The target was FlgN from Bacillota, a protein of the flagellar export chaperone family. The site lay along a helical face and an unstructured stretch near its C-terminus. All structures and outcomes here came from computational prediction, and none was checked by experiment.

Target sequence: MEKQYITILIESLQKKSAILSELIGNSKNQAALLKEDMVDWDAFDRGTDAKSDLINALNQLDQGFETVFAHVGELLQSPEGKKTYAQQIRTLQELITEVTDKSVELQADEARNKAVVEKKFQEYRAGIRKGRTSSRVAYGYYQNMNQMNYLPPQFLDNKK

Starting 91-residue minibinder: MSIILEIFKDQLLRLLQRLKNTDDPAEKEALIEFLKETLAALIQYYIENNGDPNSDDLRILFHRFMRESDDDDDEDAIEDALEAVFDYIDD

Backbone model:
Amino acid sequence: MEKQYITILIESLQKKSAILSELIGNSKNQAALLKEDMVDWDAFDRGTDAKSDLINALNQLDQGFETVFAHVGELLQSPEGKKTYAQQIRTLQELITEVTDKSVELQADEARNKAVVEKKFQEYRAGIRKGRTSSRVAYGYYQNMNQMNYLPPQFLDNKK
Amino acid sequence: MSIILEIFKDQLLRLLQRLKNTDDPAEKEALIEFLKETLAALIQYYIENNGDPNSDDLRILFHRFMRESDDDDDEDAIEDALEAVFDYIDD
Repeated sequence: MEKQYITILIESLQKKSAILSELIGNSKNQAALLKEDMVDWDAFDRGTDAKSDLINALNQLDQGFETVFAHVGELLQSPEGKKTYAQQIRTLQELITEVTDKSVELQADEARNKAVVEKKFQEYRAGIRKGRTSSRVAYGYYQNMNQMNYLPPQFLDNKK
Repeated sequence: MSIILEIFKDQLLRLLQRLKNTDDPAEKEALIEFLKETLAALIQYYIENNGDPNSDDLRILFHRFMRESDDDDDEDAIEDALEAVFDYIDD
């Protein structure tokens, strides 16, 4: 029973790491789109929609992780559990570090893209740059960005 | 002692080291945000699992860290505030 829960925790972090890699790739592609003189805002907006779906998947993984972790947290803290599952605990720690690193990278990439988007919309409003003056998808996404938190799932349980 | 507390402390120290080593303003802002959230989670975990009714000192230390983190030009002050929390928890 406990071995199954620990395996589920490891698999959850592996899935989270993969989703974060997709989000990072998407954000870097959007950064490349923003470098063009004539930004393809339809392509940019499709990327933003895809990121929203991926973030929803992350939230579901985090909820599942918190539920499963509640079953094994005390065992993993005990001397017997630490000895029996030492390798799995090490794997979990490495995955938590990997997820944290990707989360920082994603947040930084997103902040940079937001700043460029805001600058371009300011230039469109001032008449300095030709093209579409706004994107409702990009605007809505970045307006909510300060509410998004990509923290490793073991940290989310304690926010309440 | 707790593996959960050790994980929190390891992540906080690693985030702090990265904060000291980055020149990228966007990465710096992200690291400070993750430091704040991770420390808040550590403190909540500690309080819930140790039942410490005298945690007013811990709240004061947490608020000190939050204030120092809002001024990202003084990374040594952020580190000092974090170490004060660790010293409290290790007691």

At the start, the binder's first helix lay along the target from Q77 to V104, while its second reached V104 to R112 and the C-terminal stretch. This sequence served as the initial working design, and each variant was built on, and compared with, the working design of the moment.

Should R14Y, A26R and E37L be made, the model indicated, recognition of the target would deteriorate sharply. In the first helix, Y14 still lay against target T97, but reduced the salt bridge with D101 to a hydrogen bond. In the second, R26 brought a positive charge up against target R112, and L37 gave up target L151 and a salt bridge with K159 for contact with F155. The binder's N-terminus also lost its hydrogen bonds to target K82 and Q77. The less complementary charges may have been responsible, and the variant was dropped.

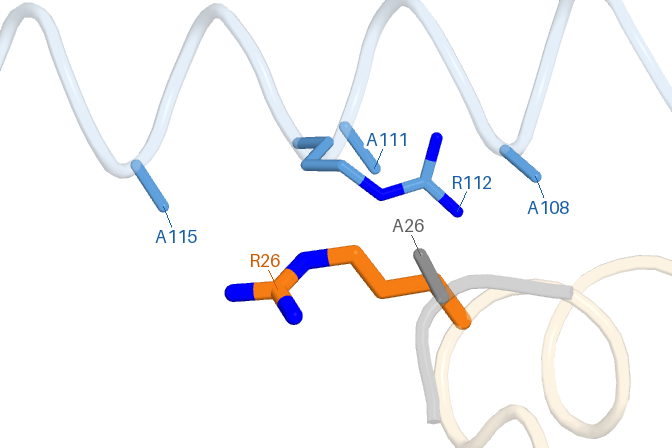
A26R beside target A108, A111, R112 and A115, with the old side chain in gray, the new one in orange and target residues in blue. These views use one predicted model apiece and draw its polar contacts as dashes; the text counts only contacts that most of the models share.

The short version for I7V and Q11F: likely much worse binding. The model could not place this variant reliably. In the working design's first helix, I7 had rested on target Q93 and I96, and Q11 had touched I96 and hydrogen-bonded to T97 and T100. Trimming one side chain while turning its neighbor into a rigid ring may have spoiled that fit. Neither was kept.

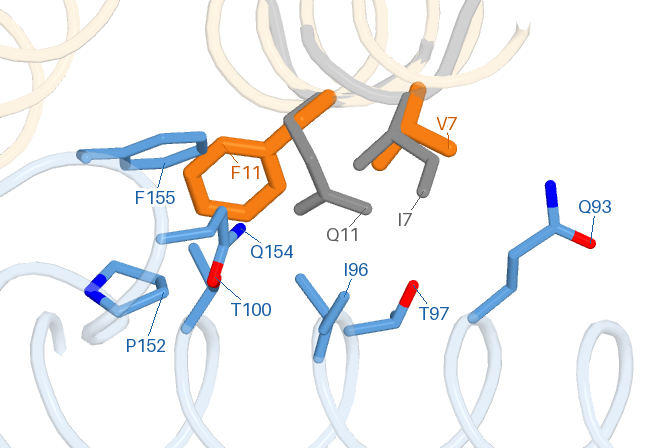
Q11F and I7V overlaid on the earlier design's pose, near target Q93, I96, T97, T100 and F155.

D10G and A41Q, when placed in the working design, favorably shifted predicted binding. Position 10, in the first helix, had no lasting target contact as either residue. Position 41, in the second, went from grazing target F155 to grazing Q154. The clearer changes were indirect: binder I7 gained target F155, and Q44 and Y45 gained L156, suggesting a better seat for the target's C-terminal loop. Both substitutions entered the working design.

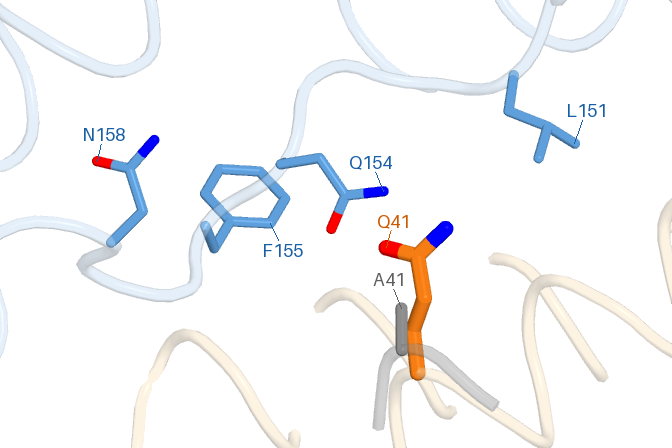
A41Q near target L151, Q154, F155 and N158.

With I3A and Y45A, the binder's modelled hold on the target was essentially unchanged. A3, early in the first helix, kept target I89 but lost Q77. A45, late in the second, lost the tyrosine's hydrogen bond to Q77 and most of its contact with L156. Binder I7 also slipped off target I96 and F155. Neither large side chain appeared essential, but the working design stayed as it was.

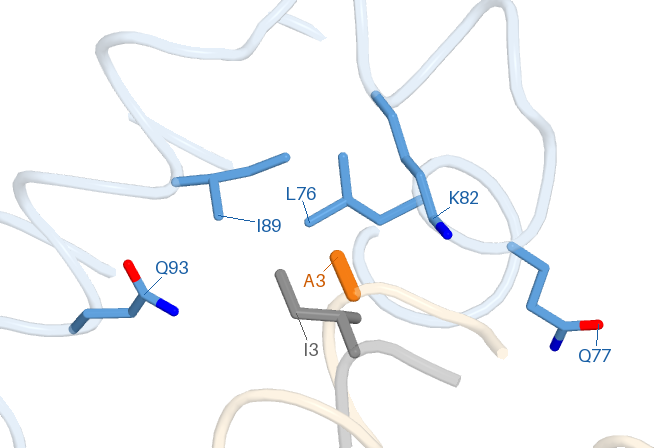
I3A among target L76, Q77, K82, I89 and Q93.

Once I7V and E27F were introduced, binding was expected to fall far below that of the working design. V7 retained target I96 but no longer reached Q93 or F155. In the second helix, F27 lay against target V104, E105 and A108, a patch the glutamate had only skimmed. Valine at 7 had now appeared in two poor variants, which cast suspicion on the shorter side chain without isolating it. The pair was discarded.

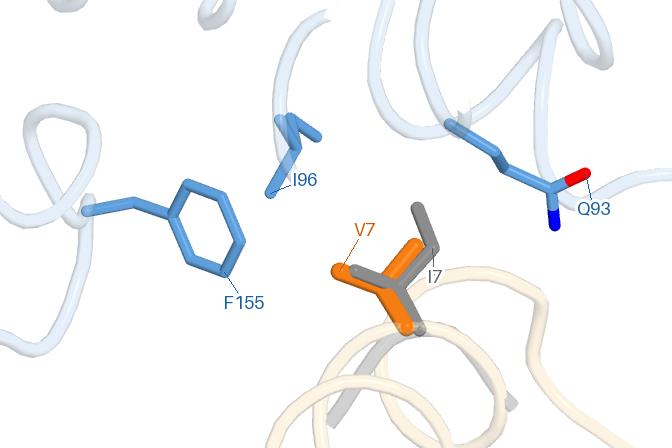
I7V facing target Q93, I96 and F155.

Should I7D and R18L be made, predicted recognition of the target would deteriorate greatly. No dependable pose emerged. Both first-helix substitutions reversed the local chemistry: aspartate put a charge where isoleucine had met target I96 and F155, and leucine removed the charge that had paired with target D101. Either could have been costly, and neither was retained.

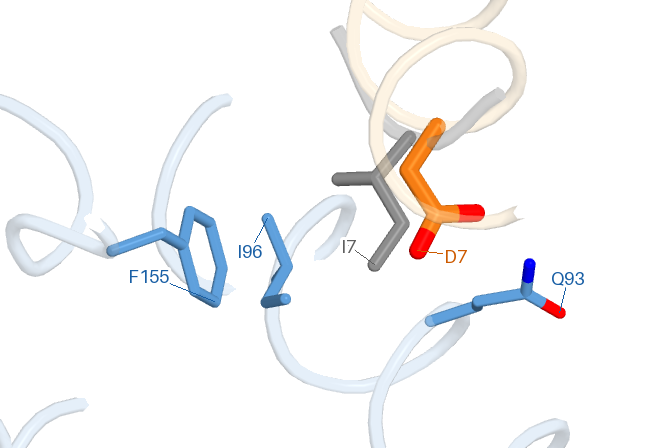
I7D overlaid on the earlier design's pose, with target Q93, I96 and F155.

The short version for E27M and E48Q: likely better binding. Both lay in the second helix. M27 settled onto target A108, where a flexible nonpolar chain plausibly suited the small methyl group better than a carboxylate had. Q48 lost the glutamate's faint contact with target L156, and binder Q44 and Y45 left that residue too. The new contact at 27 offered the simpler explanation, though the two were not separated. Both were carried forward.

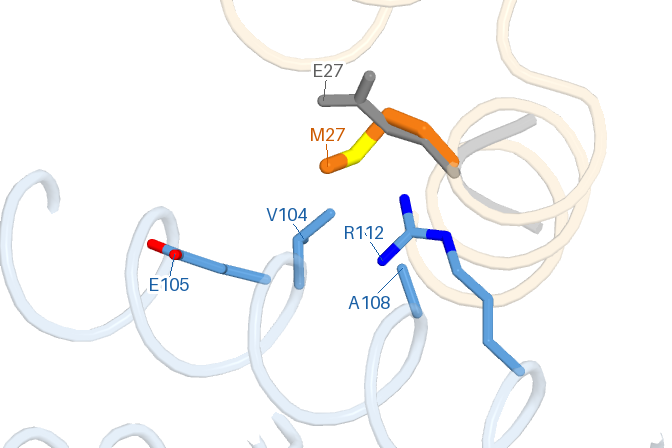
E27M beside target V104, E105, A108 and R112.

I3H, R18Q and E37K, when placed in the working design, unfavorably shifted modelled binding. H3 kept target I89, exchanged Q77 for K82 and hydrogen-bonded to Q93. Q18 could offer target D101 only a hydrogen bond in place of a salt bridge. K37 still touched target L151, with its charge reversed, and binder I7 lost target I96. The weakened pairing with D101 was one reasonable suspect. The variant was set aside.

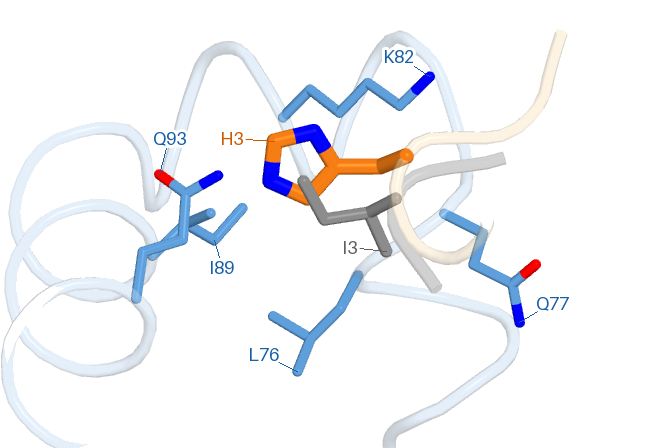
I3H with target L76, Q77, K82, I89 and Q93.

With D24K, L31T and F34Y, the predicted hold on the target loosened drastically. The binder's position was left uncertain. D24, in the loop between the helices, had formed a salt bridge with target R112, which lysine would be expected to repel. In the second helix, L31 had covered target V104, and F34 had sat between S103, V104 and Q107 on one side and Y150 to P152 on the other. Adding hydroxyl groups at these largely nonpolar contacts may have compounded the charge reversal. None was adopted.

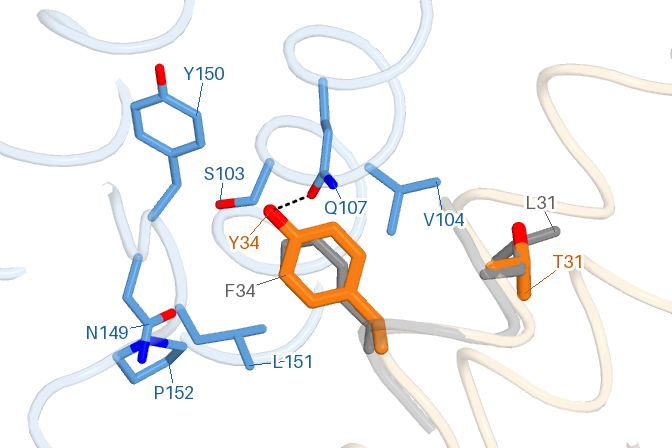
F34Y and L31T near target S103, V104, Q107, Y150, L151 and P152.

Once I3T and Q17E were introduced, binding was expected to stay about level with the working design. T3 gave up target I89, stayed on Q77 and hydrogen-bonded to the backbone of L76. Position 17, further along the first helix, had no persistent target contact before or after. Position 3 again seemed to tolerate a smaller residue, and the working design was left alone.

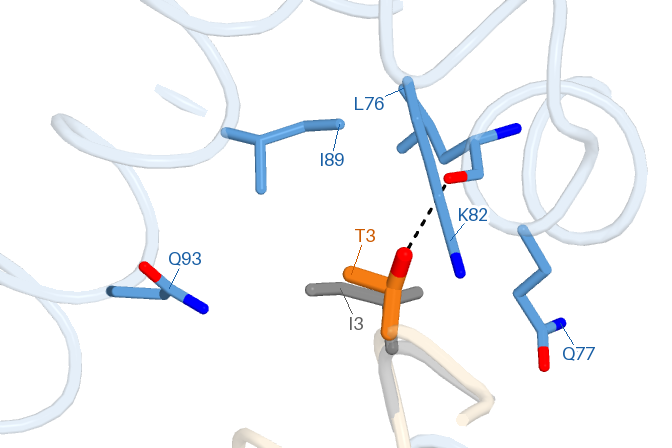
I3T near target L76, Q77, K82, I89 and Q93.

Should E6D, F8I and L31A be made, recognition of the target would be expected to deteriorate. D6, in the first helix, lost only glancing contacts with target K82 and Q93. More tellingly, I8 hardly reached target F155, against which the phenylalanine had rested, and A31 nearly let go of V104. Thinner coverage of these hydrophobic residues probably mattered most. The variant was not kept.

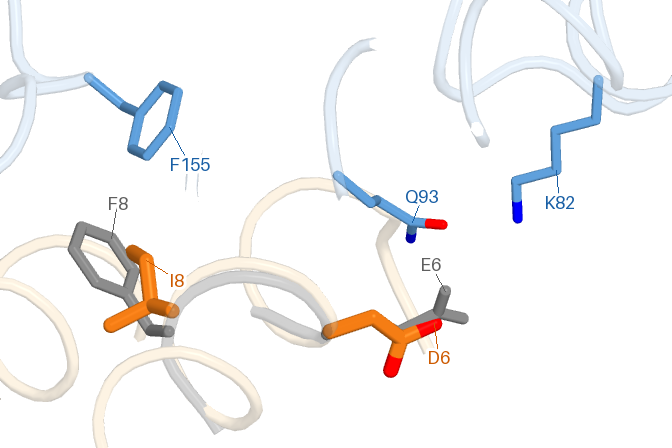
F8I and E6D with target K82, Q93 and F155.

The short version for R14F, F34Y and E37P: likely worse binding. F14 spread over target T97, T100 and D101 but offered the acid no polar partner. Y34 kept much of the old packing, lost target Q107 and added hydrogen bonds to the backbone of Y150 and L151. P37 still touched target L151, but proline lacks the backbone NH that a helix needs and may have strained the second helix. All three were discarded.

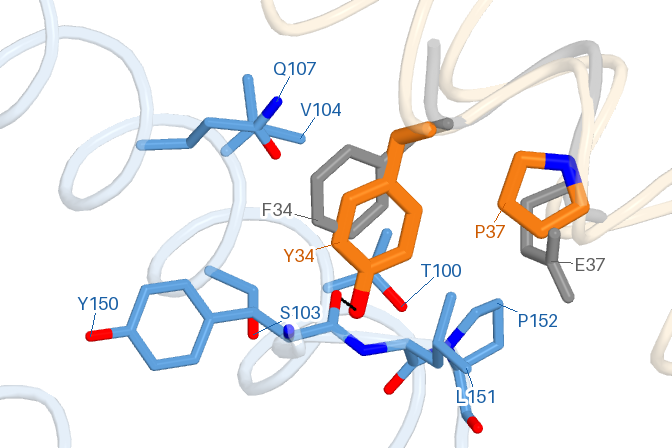
F34Y and E37P beside target S103, V104, Q107, Y150, L151 and P152.

I3V, Q11Y and R14V, when placed in the working design, shifted predicted binding very unfavorably. V3 moved from target Q77 and I89 to L76 and K82. Y11 kept target I96 and the hydrogen bond to T100 while reaching P152 and F155, but binder I7 lost I96. V14 only brushed target T97 and abandoned D101. As with Q11F, a ring at 11 may have crowded its neighbors, although the change at 14 could also have been responsible. The working design stood.

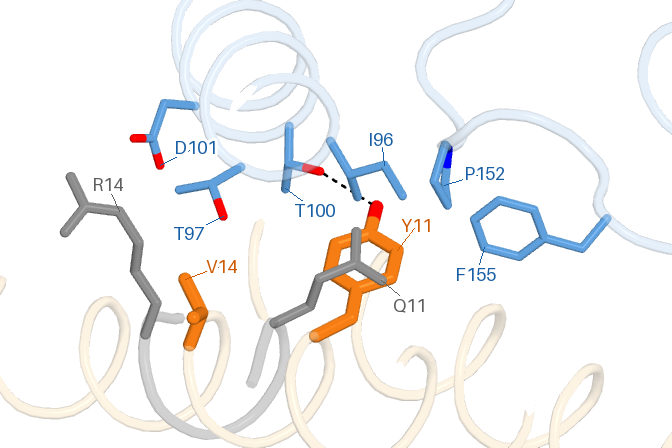
Q11Y and R14V among target I96, T97, T100, D101, P152 and F155.

With I4Y and Q44Y, the computed hold on the target loosened. Y4, in the first helix, kept target F69 and F155, added Q77 and L156, and hydrogen-bonded to the F155 backbone. Y44, in the second, traded a light touch on target D157 for packing against N158. These richer contacts did not explain the decline, and the pair was dropped.

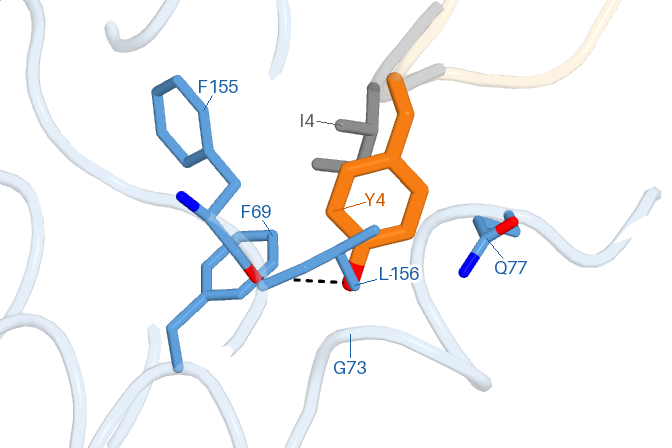
I4Y surrounded by target F69, G73, Q77, F155 and L156.

Once E33H and Q41R were introduced, binding was expected to remain roughly level with the working design. In the second helix, H33 pressed more closely on target Q107, while R41 lost the glutamine's light contacts with P152 to Q154. The pose shifted, bringing binder A30 onto target V104 and I43 onto F155, and taking M27 off A108. Gains and losses may have cancelled, and neither substitution was carried forward.

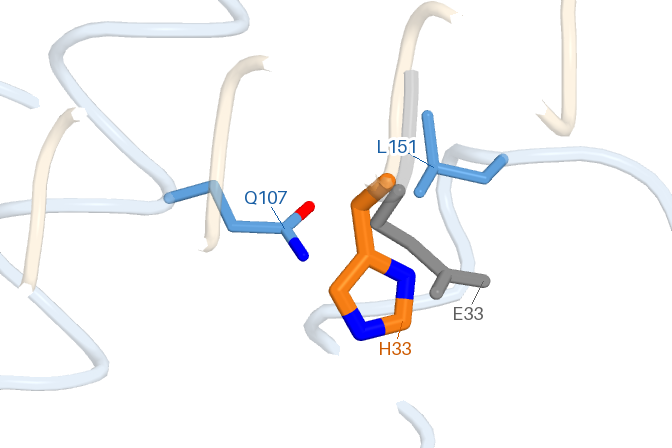
E33H next to target Q107 and L151.

Should Q11L, R14H and F34A be made, the model indicated, recognition of the target would improve. L11 lost target I96 and replaced the hydrogen bond to T100 with nonpolar packing. H14 lay against target T97 and D101 and hydrogen-bonded to the latter, while binder R18 still supplied a salt bridge. A34 surrendered nearly all the phenylalanine's contacts, only skimming target V104 and P152. Elsewhere, binder I4 gained target G73, I7 gained F69 and A30 gained V104, while I3 left Q77. Removing bulk may have let the helices seat better, but no single substitution could be credited. All three joined the working design.

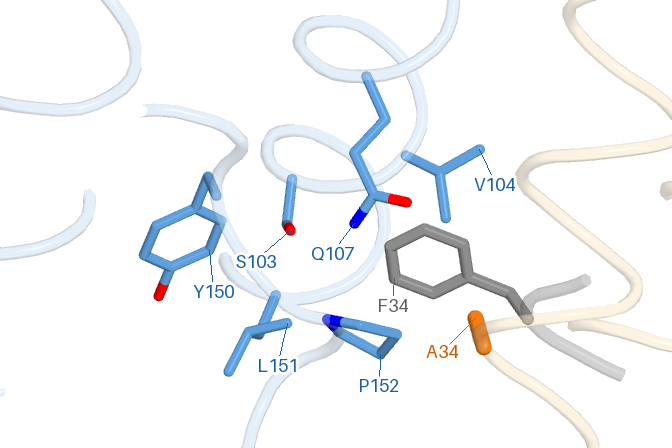
F34A near target S103, V104, Q107, Y150, L151 and P152.

The short version for A30G and Q44R: likely no change in binding. In the second helix, G30 lost the methyl group that had rested on target V104, and R44 lay against N158 much as glutamine had. Neither position seemed very sensitive to these exchanges, and the working design was retained.

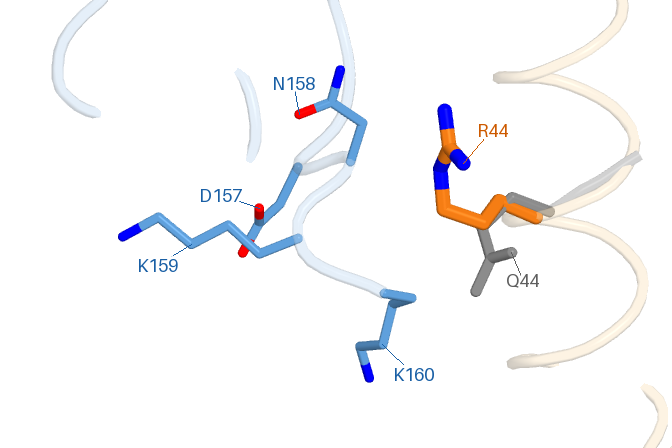
Q44R beside target D157, N158, K159 and K160.

The best design overall carried D10G, Q11L, R14H, E27M, F34A, A41Q and E48Q. Its interface was modelled with confidence, and it was predicted to bind far better than the start.

Final sequence: MSIILEIFKGLLLHLLQRLKNTDDPAMKEALIEALKETLAQLIQYYIQNNGDPNSDDLRILFHRFMRESDDDDDEDAIEDALEAVFDYIDD

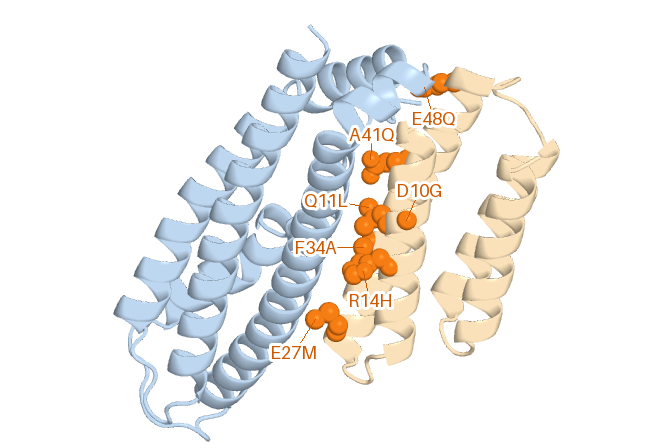
The whole final complex, with the target in pale blue, the binder in pale orange and the side chains that differ from the start as orange spheres.

Taken together, the predictions favored a nonpolar, mostly aliphatic face on the binder's first helix. I4, I7 and F8 gathered around target F69, with I7 also reaching Q93 and I96, F8 reaching F155 and I4 and F8 both meeting L156. L11 and L15 covered target T100. On the second helix, L31 covered target V104, M27 met A108, and a small residue at 34 was compatible with the best result. Polar partners were favored at specific points: H14 and R18 for target D101, D24 for R112, and Q41, which in the final model hydrogen-bonded to the backbone of P153, F155 and L156. Binder positions 3, 17, 30, 44 and 45 tolerated at least some change.

The predictions argued against shortening or charging binder position 7, shrinking 8 or 31, placing aromatic rings at 4 or 11, tyrosine at 34 or proline at 37, removing the charge at 18, and setting positive charge against target R112. Because every substitution came with others, these remained inferences. Added contacts alone did not signal improvement, and the predictions favored moderately sized nonpolar side chains with well-matched charges over sheer bulk.